Q: The target is an adhesin from Enterobacterales, possibly just one domain of it: MLAGIILPGKKVPNVSTGIISESVAFSTKQLDKKFKHAADFDVTTTRKNGDTIAEYQTAIKSHLDNKTTYEHGTYLLVPESKVFFNPQTNNVVVVDKSGNFVSGWKLDPQTKQYENFINNGTLR

The starting binder is a nanobody: EVQLVESGGGLVQPGGSLRLSCAASGRTSDIGIMAWFRQAPGQEREFVAGILVKKDVTLYADSVRGRFTNSRDNSKNTLYLQMNSLRAEDTAVYYCAAAGNGAPGFRLRSKYYDYWGQGTLVTVSS

How does it sit on the target?

A: The structures and outcomes here are all computed, not measured, and numbering runs sequentially along each chain. The binder's CDR2 loop rests against target Tyr70 and Pro87, as does Phe106 of CDR3. The rest of the CDR3 contact covers a helical stretch of the target, from Tyr114 to Asn119. In the binder's framework, Asp62 meets target Pro109, and Arg65 hydrogen-bonds to the backbone of Pro87 and Gln88.

Q: The first trial is Val57Ser, where the binder's valine lies against target Pro87. Is it true that binding would be unaffected?

A: No, predicted binding drops, and the variant has no reliable placement. Serine is smaller and polar, so it probably covers the nonpolar proline ring poorly.

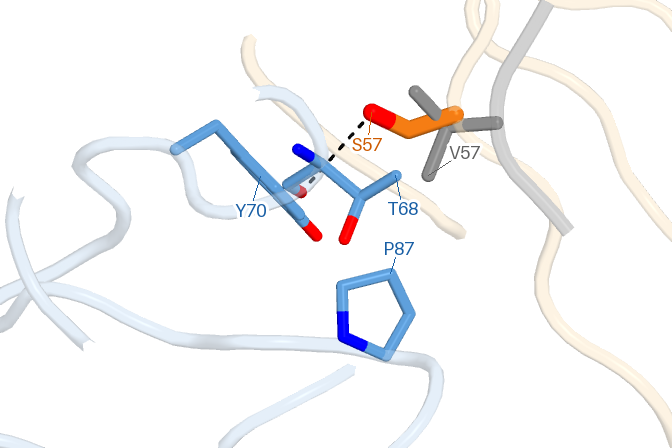
Val57Ser near target Thr68, Tyr70 and Pro87, with the old side chain gray, the new one orange and target residues blue. These views use one predicted model apiece and draw its polar contacts as dashes; the text follows the consensus of the predictions, so the two can differ.

Q: Binder Leu52 touches target Tyr70, and binder Tyr112 touches target Asn119. Is Leu52Phe together with Tyr112Gly bad news for binding?

A: Yes, very bad news in the prediction, with no dependable pose. Phenylalanine may crowd Tyr70, and glycine removes a whole ring while loosening the loop, but this trial cannot separate the two.

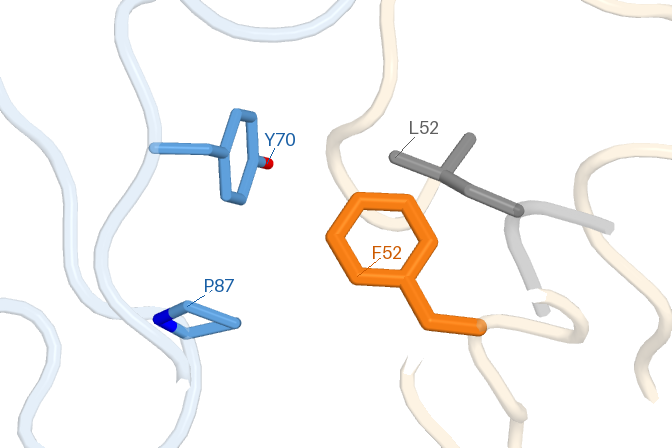
Leu52Phe with target Tyr70 and Pro87.

Q: Binder Lys55 also leans on target Tyr70. Is it correct that Lys55Val outperforms the working design?

A: Incorrect; it is predicted to underperform, and its position is uncertain. Lysine's long hydrocarbon stem can lie along an aromatic ring, and valine may be too short to do the same.

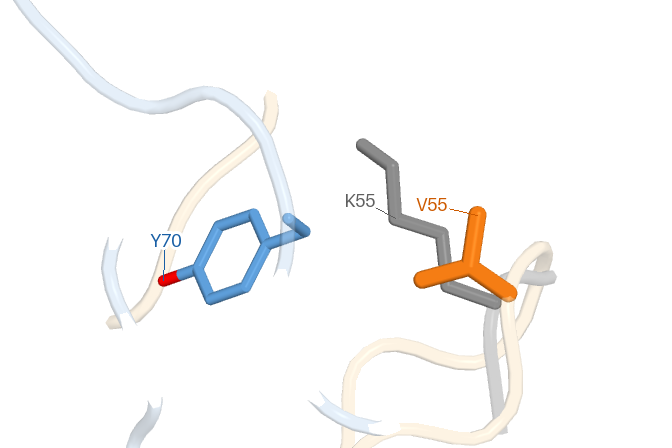
Lys55Val with target Tyr70.

Q: Back at binder Val57, against target Pro87, explain briefly how Val57Ile changes binding.

A: It boosts predicted binding, and this becomes the working design. Isoleucine keeps the Pro87 contact and also reaches target Thr68 and Tyr70. Its extra carbon probably fills space between them. Together with the serine result, that suggests this position rewards nonpolar bulk.

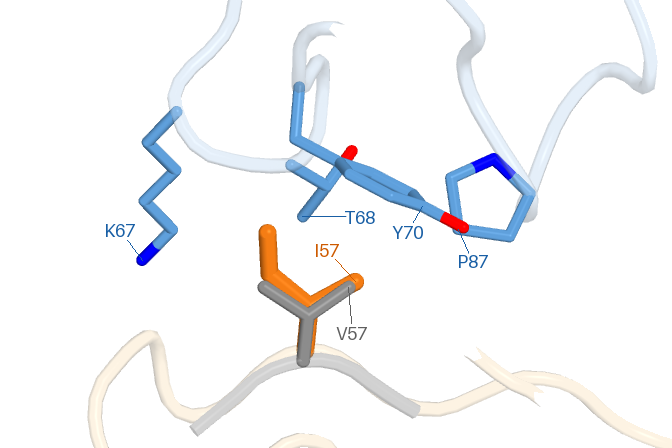
Val57Ile with target Lys67, Thr68, Tyr70 and Pro87.

Q: Binder Leu59 sits against target Pro87 too. Characterise the outcome of Leu59Ile.

A: Predicted binding is severely impaired, and no trustworthy pose emerges. The two side chains are the same size, but isoleucine branches closer to the backbone. The fit here seems to depend on shape as well as greasiness.

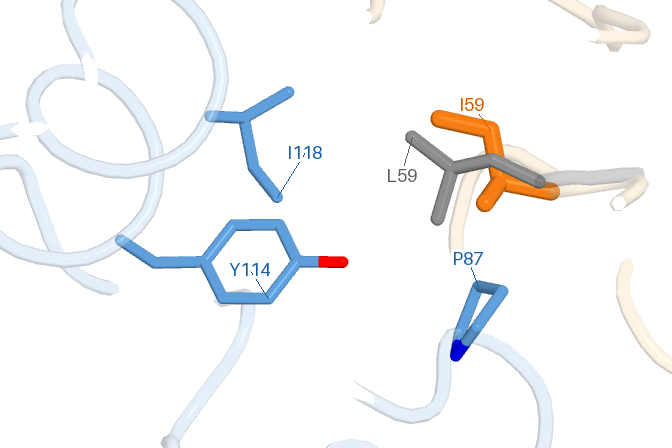
Leu59Ile laid onto the earlier design's pose, with target Pro87, Tyr114 and Ile118.

Q: Would Leu59Ser, replacing that same leucine against target Pro87, leave binding unaffected?

A: No, predicted binding falls steeply. Serine only grazes Pro87 and Gln88, and the binder shifts. Its Leu52 and Ile57 leave target Tyr70 for Pro87 and Gln88 respectively, its Asp62 loses Pro109, and the backbone of its Pro104 gains a hydrogen bond to Tyr70. Leucine's particular shape probably helps seat the whole CDR2 loop, and neither replacement reproduces it.

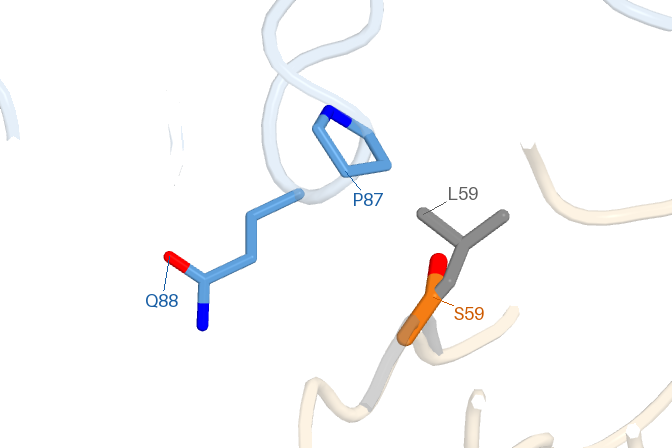
Leu59Ser with target Pro87 and Gln88, the old binder laid onto the new pose.

Q: May I ask whether Tyr112Ser, at the binder tyrosine that rests on target Asn119, is bad news?

A: Yes, the predicted loss is large, and the binder finds no settled placement. Serine keeps a hydroxyl but lacks the ring, so the broad aromatic surface is probably what matters. Losing that ring could also account for the earlier result with glycine, whatever Leu52Phe contributes.

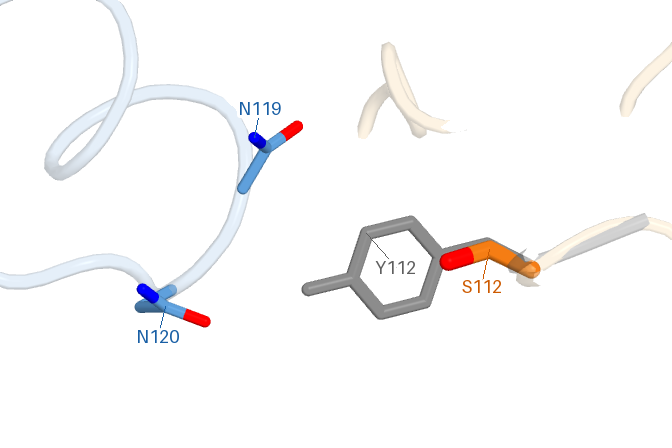
Tyr112Ser laid onto the earlier design's pose, with target Asn119 and Asn120.

Q: In the working design, binder Phe106 touches target Tyr70. Is it correct that Phe106Ile does better?

A: Incorrect; it is predicted to do worse. The residue leaves Tyr70 and makes a backbone hydrogen bond to target Tyr114 in a shifted pose. Binder Leu52 and Ile57 again trade Tyr70 for Pro87 and Gln88, while Leu59 moves from Pro87 to Pro109. Contact between the two aromatic rings may be what keeps the binder aligned on Tyr70.

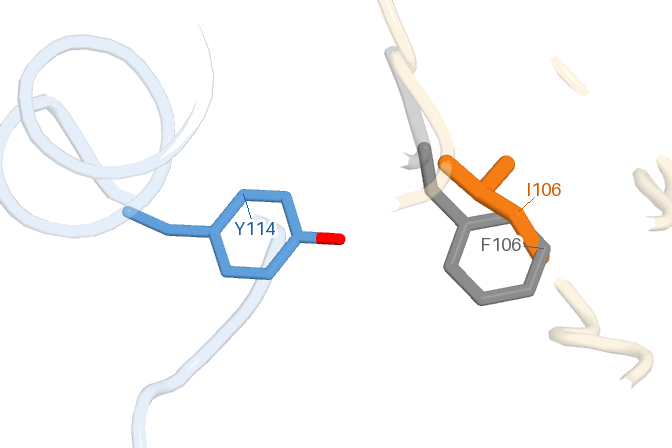
Phe106Ile with target Tyr114, the old binder laid onto the new pose.

Q: Binder Ile33 in CDR1 has no steady target contact, and binder Thr58 only brushes target Pro87. How does combining Ile33Val and Thr58Asn change binding?

A: It boosts predicted binding, and both substitutions join the working design. Val33 still has no steady contact, and Asn58 still only skims Pro87, so the contacts do not explain the gain. Neither substitution can be credited alone.

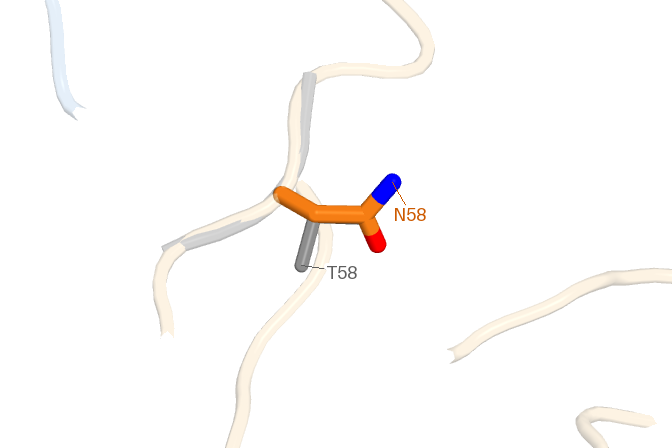
Thr58Asn, with no target residue close enough to be drawn.

Q: Binder Ile57 touches target Thr68, Tyr70 and Pro87, and binder Arg109 forms a salt bridge with target Glu115. Characterise the outcome of Ile57Val with Arg109Glu.

A: Predicted binding is greatly impaired, with no reliable pose. Valine undoes an earlier gain, and glutamate puts a negative charge where it would probably repel Glu115. Both may contribute, though the charge reversal is not tested by itself.

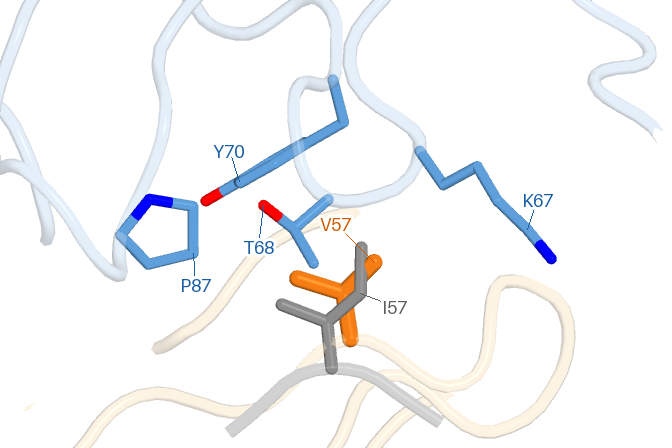
Ile57Val with target Lys67, Thr68, Tyr70 and Pro87.

Q: Is it true that Phe106Asp, replacing the binder's ring against target Tyr70, would leave binding unaffected?

A: No, predicted binding drops sharply, and the placement becomes uncertain. Aspartate removes the ring and brings a charge that is probably costly to bury beside Tyr70.

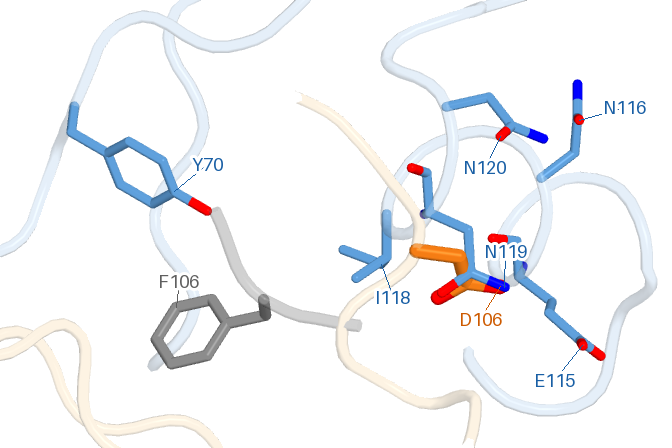
Phe106Asp laid onto the earlier design's pose, with target residues including Tyr70, Glu115, Ile118 and Asn119.

Q: Is Phe106Met, at the same contact with target Tyr70, bad news for binding?

A: Yes, it is predicted to be far worse, again without a dependable pose. Methionine is nonpolar and fairly large, but flexible. With isoleucine and aspartate also losing ground, the likely requirement is a flat, rigid ring.

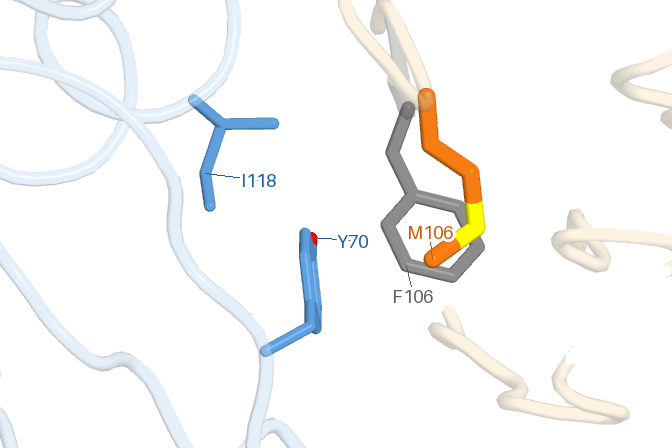
Phe106Met with target Tyr70 and Ile118.

Q: Binder Leu52 lies against target Tyr70. Does the Leu52Ser variant outperform the working design?

A: No, it is predicted to underperform by a wide margin, and it has no well-defined placement. Serine probably leaves Tyr70 short of nonpolar cover. Whether a bigger residue could fit remains open, since phenylalanine comes only alongside Tyr112Gly.

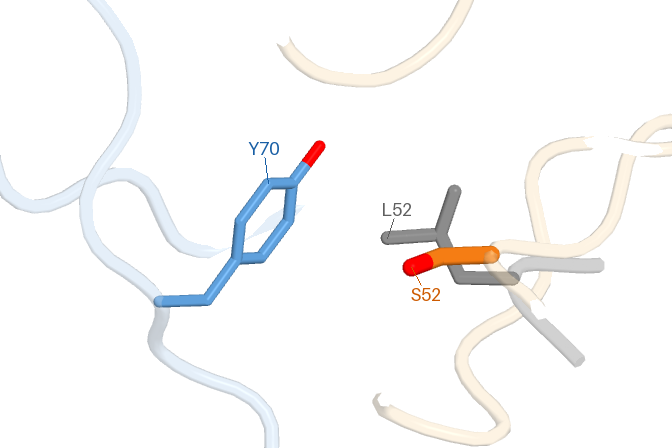
Leu52Ser with target Tyr70.

Q: Binder Leu108 nestles among target Tyr114, Glu115 and Ile118, and its backbone hydrogen-bonds to Asn119. Explain how Leu108Tyr changes binding.

A: It erodes predicted binding badly, leaving no convincing pose. Tyrosine is longer, stiffer and tipped with a hydroxyl. It probably cannot fit leucine's niche on the helix, and pushing the loop away would also strain the backbone hydrogen bond.

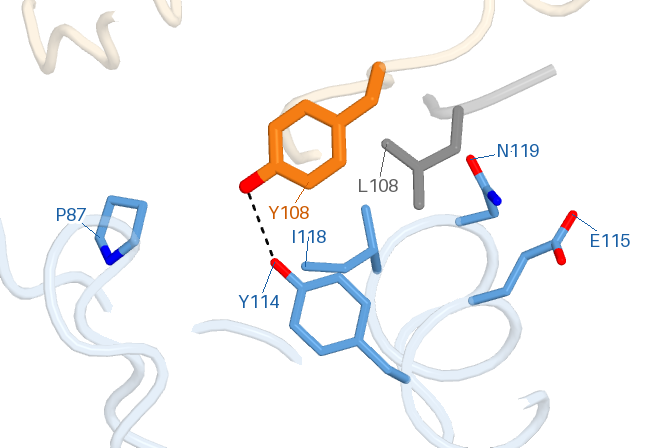
Leu108Tyr with target Pro87, Tyr114, Glu115, Ile118 and Asn119.

Q: In the working design, binder Arg107 rests against target Asn119 and hydrogen-bonds to its backbone. Characterise the outcome of Arg107Lys.

A: Predicted binding improves, and the substitution is kept. Lysine retains the positive charge and the hydrogen bond but gives up the close packing against Asn119. Its smaller tip may suit the spot, although the contacts alone do not explain the gain.

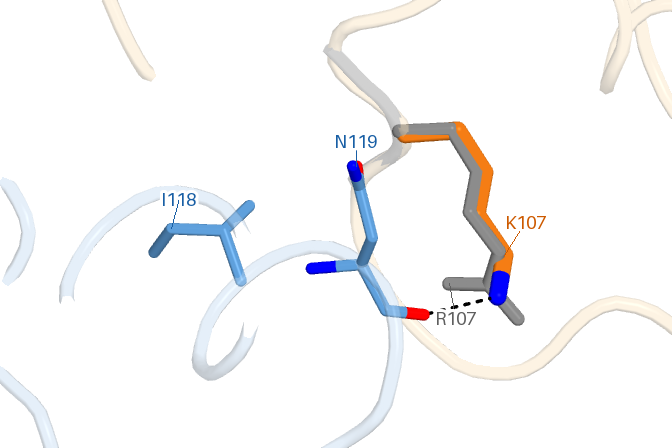
Arg107Lys with target Ile118 and Asn119.

Q: Which design comes out best overall?

A: The one carrying Ile33Val, Val57Ile, Thr58Asn and Arg107Lys. It is predicted to bind far better than the start, with a confidently modelled interface in which binder Asp62 also hydrogen-bonds to target Gln110.

Its sequence is: EVQLVESGGGLVQPGGSLRLSCAASGRTSDIGVMAWFRQAPGQEREFVAGILVKKDINLYADSVRGRFTNSRDNSKNTLYLQMNSLRAEDTAVYYCAAAGNGAPGFKLRSKYYDYWGQGTLVTVSS

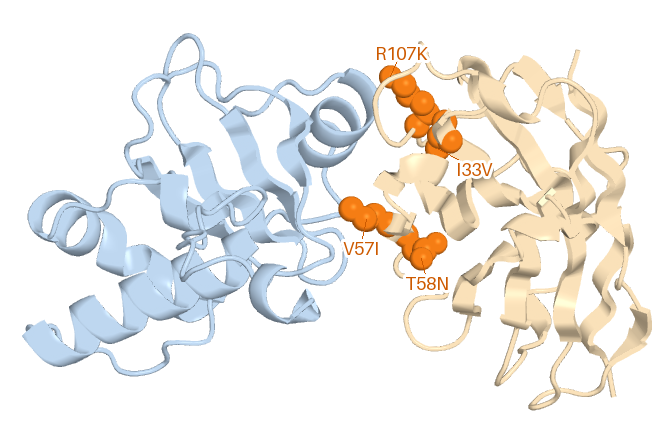
The whole final complex, with the target pale blue, the binder pale orange and the side chains that differ from the start as orange spheres.

Q: What does this target want from a binder?

A: The predictions favor close, well-shaped cover for target Tyr70 and Pro87. On the binder, that means leucine at 52 and 59, a long side chain such as lysine at 55, isoleucine at 57 and an aromatic ring at 106.

Along the target's helix, they favor binder leucine at 108, tyrosine at 112 and lysine at 107, which bonds to the backbone of Asn119. Binder Arg109 is probably worth keeping opposite Glu115. Val33 and Asn58 are supported only as a pair, and the framework contacts of Asp62 and Arg65 persist but are untested.

The predictions argue against small polar residues at 52, 57, 59 and 112, valine at 55, loss of the ring at 106 and a bulky ring at 108. Even a change in branching at 59 is costly, so a nonpolar side chain is favored only where its shape also fits.